# A nanobody against a bacterial GIY-YIG protein

Our target was a bacterial GIY-YIG domain-containing protein, or possibly one domain of it. The site lay mainly along a beta strand, with nearby helices and loops on its flanks.

Here is the target sequence: MELSYVYILRCSDGTYYTGVASNLEKRLVDHQMGEDPKSYTAKRRPVELVWYSEFSDITIAISKEKQIKNWSKFKKEALIAGRYSDLPNLAKKKFN

And here is the starting nanobody: QVQLQESGGGLVQAGGSLRLSCTTSGFTRSYYTMSWFRQAPGEEREFVGEIMILSGVARYADSVKGRFTISRDNAKNTFYLQMNSLKTEDTAVYYCARSRSYGPGYQESDYDPWGQGTQVTVSS

The two are predicted to dock like this:
């Protein structure tokens, strides 16, 4: 069984990046080192991990990542702060 | 076997400070969040704050922001809750718990394990 993580990085310009990974620690190192110099985060380092959730079902993780990626800055900030009343019903579903 | 043990509770006068400790053992993952909850008699457990182990980022309930700080000592496998400017309303049993997510967990089953708790009593 392989675990997956959906995560949000706060970039140096105040914007947010959403991703999904099976090895979150390695993925964060890759972002900080700018392993892909053309990537969104490489040009906006340093980055800070500000939210994550673990999933046992990769298809749920991918779906959640796609949903959150399209959220406004305000919605992402609400998720990070735990202000669920400001979020869509899907974001209120139990993570696990 | 993952285990958590709280310590540092006691009786303190309002306006005073206490530091609680949560000692961890048996953890094999590097991706977890350490959370503090509290429960007053007859009440449900209330979220206090949490710290993301990977980044050190912490968040707090509005009722304790500016007064409480969570920190860690990786060398001692210990997490702390520094409580300043204590109020009688802070009287409760305080629990630490581990989560595999940072952000809102709304069910007790989202946290495993839980510590056994430590009593904090704030007198006026």
């Amino acid at each position: 069984m392989e675990l997956s993580y959906v995560y949000i990085l706060r970039c140096s310009d105040g914007t947010y990046y959403t991703g999904v990974a099976s090895n979150l620690e390695k993925r964060l190192v890759d972002h900080q080192m700018g392993e892909d110099p053309k990537s969104y985060t490489a040009k906006r380092r340093p980055v800070e991990l500000v939210w994550y959730s673990e999933f046992s079902d990769i298809t749920i993780a991918i779906s959640k990542e796609k949903q959150i990626k399209n959220w406004s800055k305000f919605k992402k900030e609400a998720l990070i702060a735990g202000r669920y009343s400001d979020l869509p019903n899907l974001a209120k579903k139990k993570f696990n | 076997q993952v285990q958590l043990q709280e310590s540092g509770g006691g009786l303190v006068q309002a306006g005073g400070s206490l530091r609680l400790s949560c000692t961890t053992s048996g953890f094999t993952r590097s991706y977890y969040t350490m959370s503090w909850f509290r429960q007053a008699p007859g009440e449900e457990r209330e979220f206090v704050g949490e710290i993301m182990i990977l980044s050190g980022v912490a968040r707090y309930a509005d009722s304790v922001k500016g007064r409480f700080t969570i920190s860690r000592d990786n060398a001692k496998n210990t997490f702390y809750l520094q409580m300043n400017s204590l109020k009688t309303e802070d009287t409760a049993v305080y629990y630490c718990a581990r989560s595999r997510s940072y952000g809102p967990g709304y069910q007790e089953s989202d946290y495993d394990p839980w510590g056994q708790g430590t009593q904090v009593t704030v007198s006026s």

Every structure and binding effect that follows was predicted by computation, and none was measured. Residues are numbered sequentially along each chain, without an antibody numbering scheme.

All three binding loops, CDR1, CDR2 and CDR3, met the target strand running from E48 to E54. Each round made one or two swaps in the best design so far, which I'll call the template.

## CDR1 beside the target's Y52 and E25

We began with T33L. The binder's T33 hydrogen-bonded to the target's Y52 through both its backbone and its side chain. The swap was predicted to diminish binding, and the model could not place the variant reliably. Leucine is larger and has no hydroxyl, so crowding or a lost hydrogen bond may have been responsible.

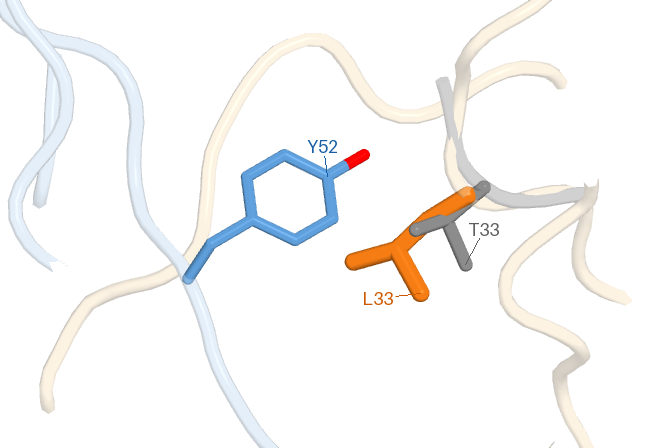
T33L beside the target's Y52, overlaid on the earlier pose, with the old side chain gray, the new one orange and target residues blue. Dashes in these pictures mark polar contacts in a single prediction; the text follows the consensus of the predictions, so the two can differ.

Round 2 tried T33S+Y106L, changing that same threonine and a CDR3 tyrosine that rested against the target's Y84. The pair came out behind in the prediction, with no dependable pose. Serine retains a hydroxyl, so you might suspect the lost aromatic ring, but this round could not separate the swaps.

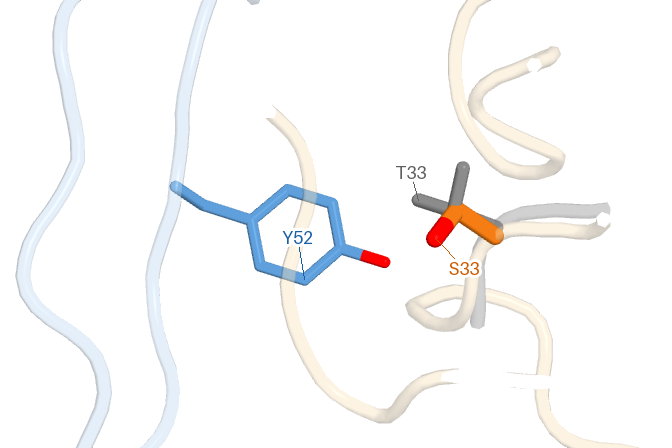
The binder's T33S swap next to the target's Y52.

In round 3, S30Y replaced a binder serine that hydrogen-bonded to the target's E25. Predicted affinity fell. There was no trustworthy structure to inspect, but tyrosine holds its hydroxyl much farther from the backbone, perhaps too far to preserve that bond.

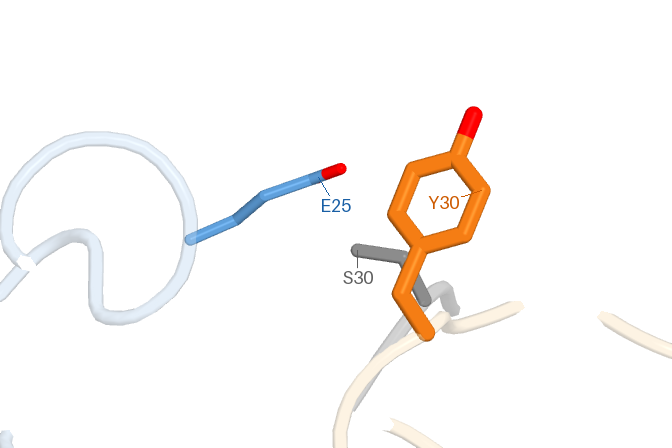
S30Y, shown with the target's E25.

Round 4 returned to the threonine facing the target's Y52, with T33A. By the model, this variant was less likely to bind, and its placement was uncertain. Alanine could hardly have crowded anything, which suggested that the hydroxyl itself mattered. The starting design remained our template.

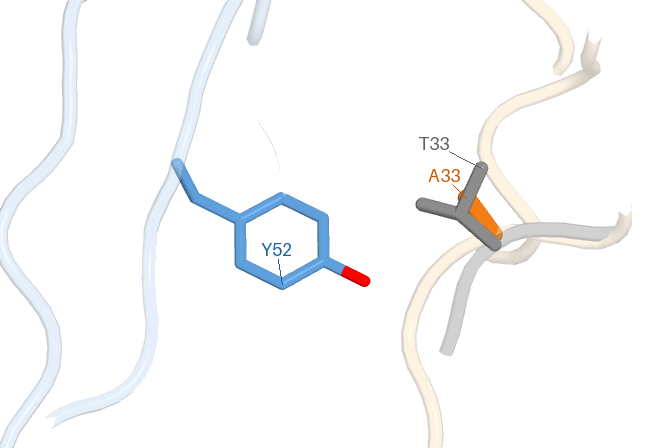
T33A laid onto the earlier pose, beside the target's Y52.

## The strand's ends and the surface around the target's L24

Round 5 made the swap R29K, where the binder's arginine formed a salt bridge with the target's E54. Predicted binding was about the same, and the template stayed. The lysine found no lasting partner, and the binder shifted: its P104 moved from the target's Y84 to A81, while its L54 and Y102 gave up some contact. Apparently this salt bridge was dispensable here.

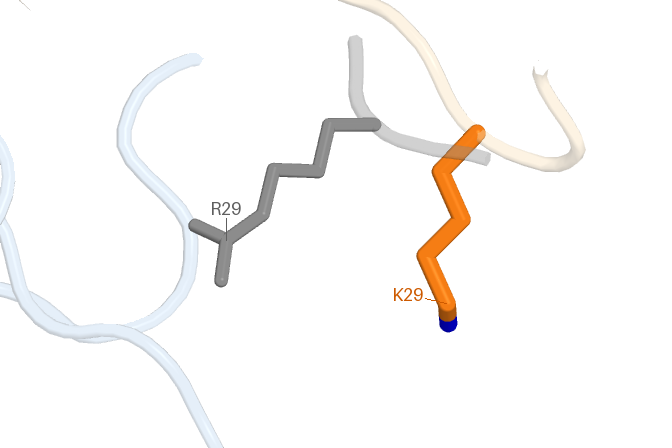
R29K with the old binder laid onto the new pose, and no target residue near enough to draw.

At the strand's other end, the binder's V57 in CDR2 leaned on the target's E48. Round 6 tried V57Y, which was predicted to diminish binding. The model settled on no clear arrangement, so I can only suggest that the large ring fitted poorly where a compact valine had sat.

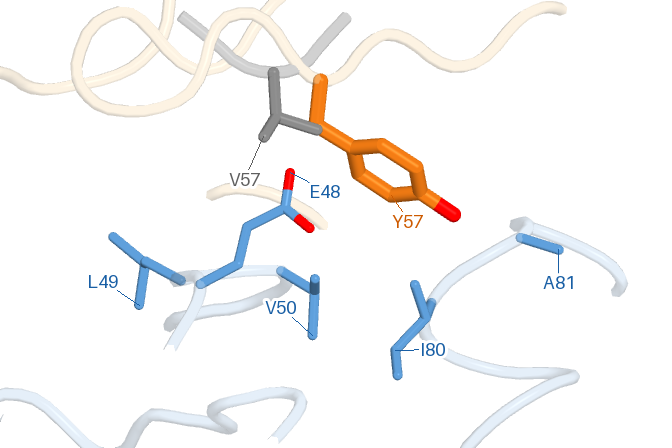
V57Y among the target's E48, L49, V50, I80 and A81.

Round 7 brought Y31V in CDR1. The tyrosine lay against the target's Y5, L24 and E25 and hydrogen-bonded to the backbone of L24. Predicted affinity rose, and this variant became the template. Valine kept the contacts with Y5 and L24, gave up E25 and the hydrogen bond, and reached the target's Y52. A small, branched hydrocarbon probably nestled better among these largely nonpolar side chains.

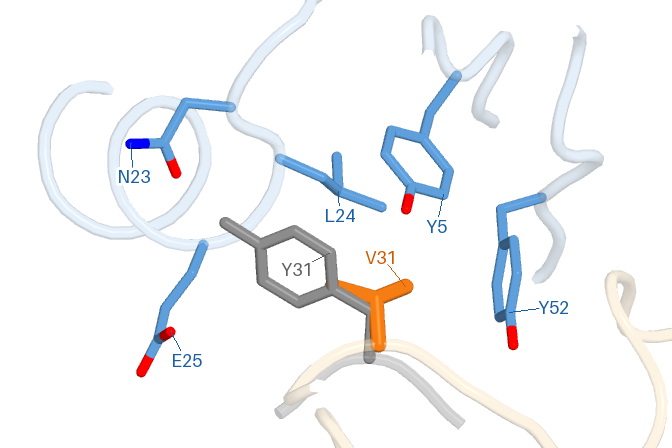
Y31V with the target's Y5, N23, L24, E25 and Y52.

## The middle of the strand

Round 8 combined S99W+Y102F in CDR3. The binder's S99 only grazed the target's Y52, while its Y102 packed against the target's V50 and Y52 and used its backbone to hydrogen-bond with W51 and Y52. The variant came out far behind in the prediction and had no reliable pose. Tryptophan may have crowded the loop, or the tyrosine hydroxyl may have been needed, but neither swap was tried alone.

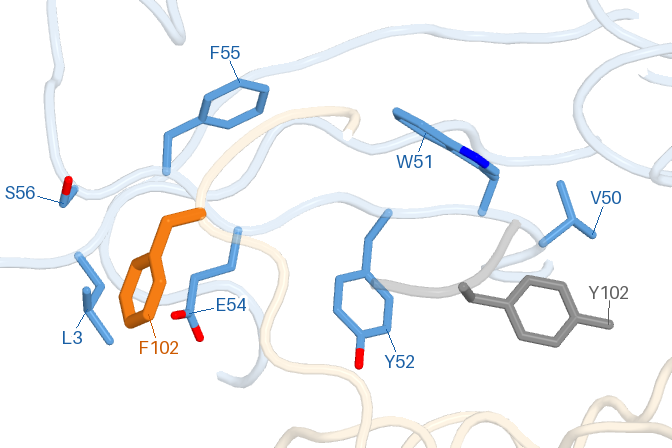
Y102F overlaid on the earlier pose, with the target's L3, V50, W51, Y52, E54, F55 and S56.

Round 9 tried M52I in CDR2, where the binder's methionine covered the target's L49, V50 and Y52. The swap was predicted to boost binding greatly, and it joined Y31V in the template.

Isoleucine touched the very same residues, and the gains appeared elsewhere. The binder's V57 now met the target's V50, and its R59 and S101 hydrogen-bonded to the target backbone at A81 and E54, respectively. My reading is that a shorter, less flexible side chain let the surrounding loops settle more snugly.

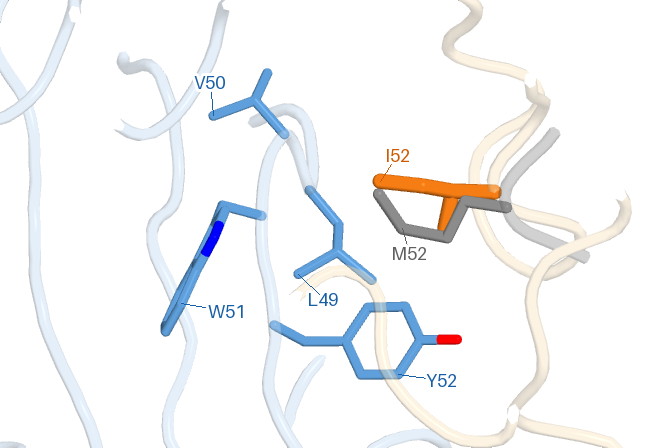
The binder's M52I swap against the target's L49, V50, W51 and Y52.

Round 10 paired T33F+E108W. The binder's T33 still hydrogen-bonded to the target's Y52, while E108 in CDR3 had no consistent partner on the target. Predicted affinity fell sharply, leaving no credible pose. Phenylalanine lacks a hydroxyl, as leucine and alanine do, so the result fitted the earlier pattern, although the tryptophan could have contributed.

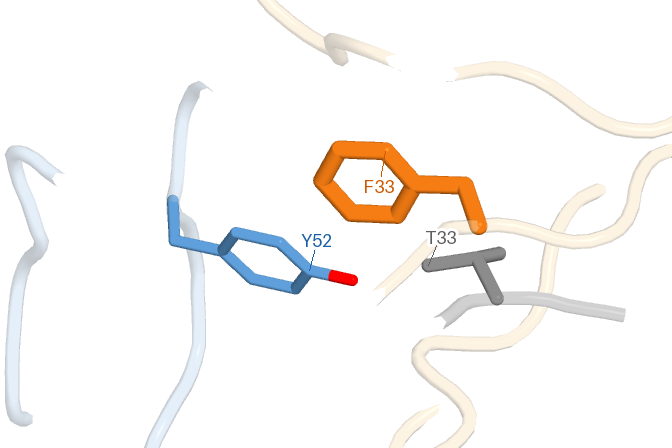
T33F alongside the target's Y52.

## CDR3 and the flank around the target's Y84

In the current template, the binder's P104 sat against the target's Y84 and L90. Round 11 tried P104G, which came out about level in the prediction and was not kept. Glycine made a backbone hydrogen bond to Y84. Meanwhile, the binder's R100 lost its salt bridge to the target's E54, and its Y102 lost a hydrogen bond to the backbone of the target's I80. The gain and losses may have roughly cancelled.

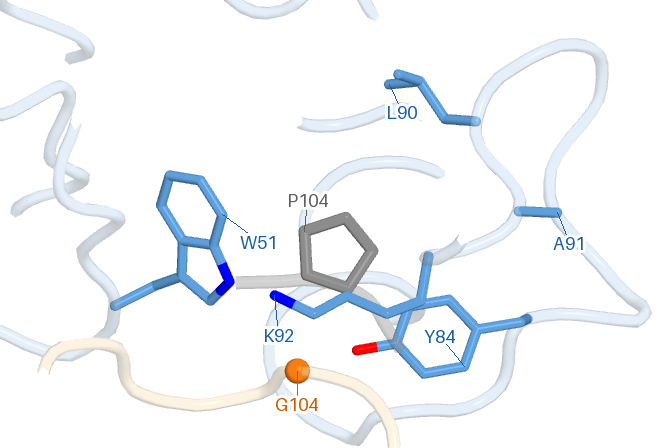
P104G with the target's W51, Y84, L90, A91 and K92.

Round 12 made the swap E108Y, at a binder position with no regular hold on the target. Predicted affinity hardly moved, so the template stood. Tyrosine found no stable contact either, and the bridge from the binder's R100 to the target's E54 again disappeared without evident cost. Tolerance of an aromatic ring here made T33F the likelier culprit in round 10.

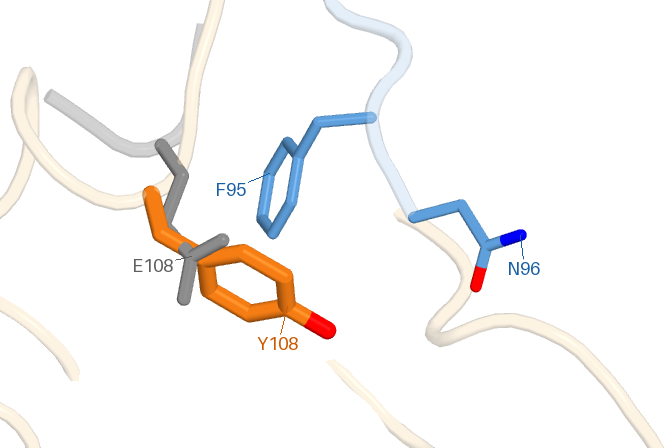
E108Y, drawn with the target's F95 and N96.

Round 13 combined I53R+P104G. The binder's I53 in CDR2 made no persistent target contact, and the proline, as we saw, rested on the target's Y84 and L90. This pair came out ahead in the prediction, and both swaps entered the template.

The pose shifted, with R53 just brushing the target's E25 and G104 brushing Y84. The binder's S101 gained a hydrogen bond to the target's S53, while its L54 left the target's L24 and its Y102 lost the bond to I80. Since P104G alone had been neutral, the arginine seemed to matter, by itself or together with glycine. Attraction to the acidic E25 was plausible, but so faint a contact did not fully explain the gain.

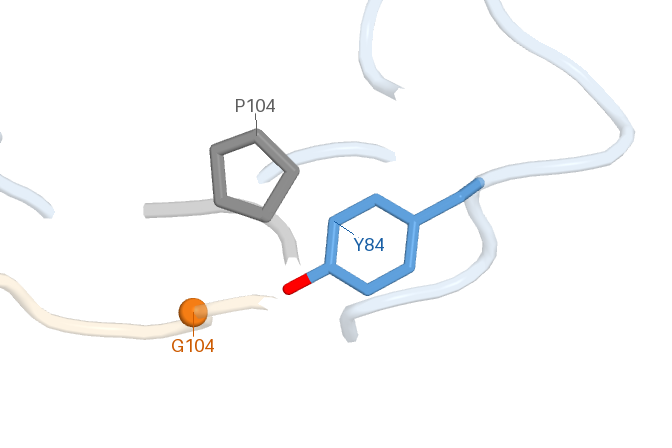
P104G near the target's Y84, with the old binder laid onto the new pose.

## CDR1 and CDR2 along the strand

Round 14 tried T33S alone, at the threonine bonded to the target's Y52. By the model, the variant was about as likely to bind, and the template kept threonine. Serine preserved the backbone and side-chain hydrogen bonds, and the binder's L54 regained the target's L24. So the hydroxyl seemed to matter more than the methyl group. That also cast suspicion on Y106L in round 2, though the template had since changed.

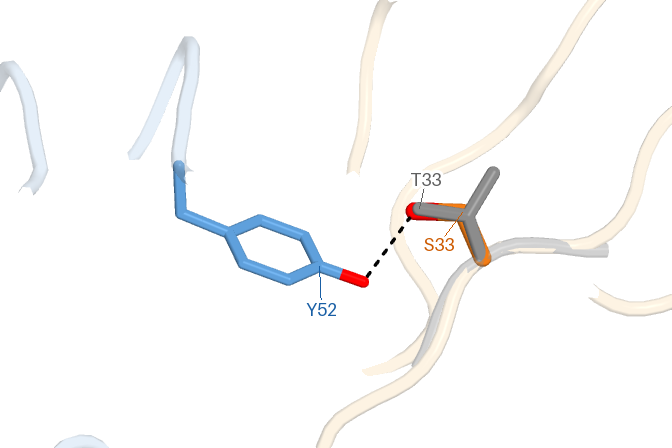
T33S facing the target's Y52.

Round 15 brought V31T+V57R. The binder's V31 touched the target's Y5, L24 and Y52, and its V57 touched E48 and V50. Together, the swaps were predicted to diminish binding greatly.

Both new residues kept those neighbours, and arginine even formed a salt bridge with E48. However, it also came close to the target's positively charged R10. The binder's I52 lost contact with the target's V50, and its L54 and S55 lost their packing and hydrogen bond, respectively, at L49. Repulsion and bulk may have unsettled CDR2, though placing a polar threonine in a nonpolar patch could also have been costly.

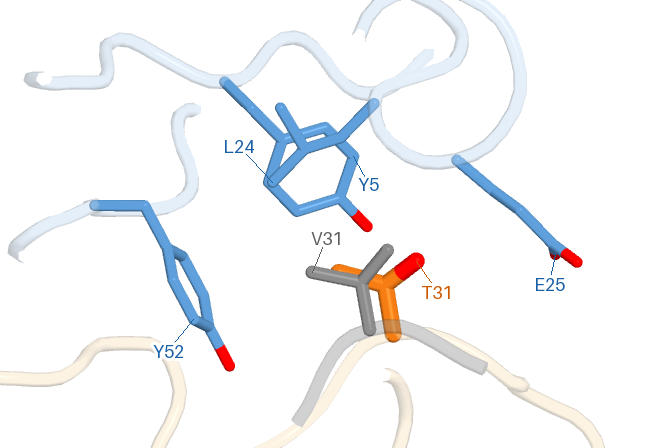
V31T among the target's Y5, L24, E25 and Y52.

Round 16 tried Y32P, where the binder's tyrosine hydrogen-bonded through its backbone to the target's Y52. Predicted affinity fell steeply. Proline made only glancing contact with Y52. The binder's R29 lost its salt bridge to the target's E54, its S30 lost the bond to E25, and its L54 traded L49 for L28. Proline restricts the backbone and has no amide hydrogen to donate, so it probably distorted CDR1.

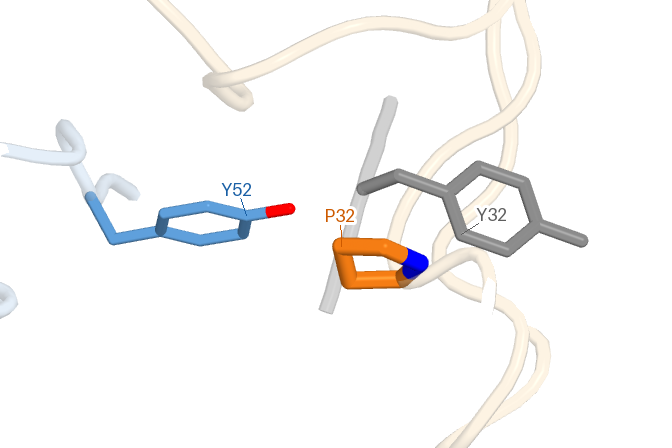
Y32P next to the target's Y52.

## The interface as a whole

The best design was the template from round 13, carrying Y31V+M52I+I53R+P104G. It came out far ahead of the start in the prediction, and its interface was modelled with confidence.

Here is its sequence: QVQLQESGGGLVQAGGSLRLSCTTSGFTRSVYTMSWFRQAPGEEREFVGEIIRLSGVARYADSVKGRFTISRDNAKNTFYLQMNSLKTEDTAVYYCARSRSYGGGYQESDYDPWGQGTQVTVSS

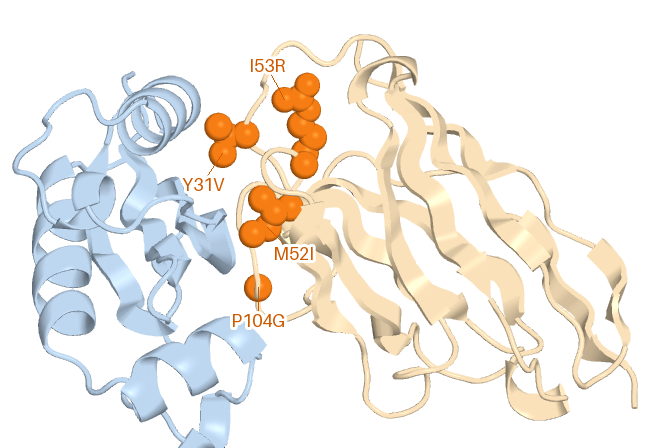
The final complex, with the target pale blue, the binder pale orange and side chains that differ from the start as orange spheres.

So what did this target want from a binder? The predictions favored compact, branched, nonpolar side chains around the target's Y52. Valine at binder position 31 also met Y5 and L24, and isoleucine at binder position 52 also met L49 and V50. Beside the target's E48 and V50, valine remained the preferred residue at binder position 57.

They also favored keeping the hydrogen bonds along the strand. These came from the backbones of the binder's Y32, T33 and Y102, from its S55 and S101, and from a small hydroxyl-bearing side chain, threonine or serine, at position 33. Arginine at binder position 53 was favored in combination with glycine at 104, while positions 29 and 108 tolerated the single swaps tried.

What the predictions discouraged in the binder was proline at 32, loss of the hydroxyl at 33, and a bulky tyrosine at 30 or 57. Paired swaps gave less certain warnings against a polar residue at 31, a positive charge at 57 near the target's R10, tryptophan at 99, and replacing the tyrosines at 102 and 106.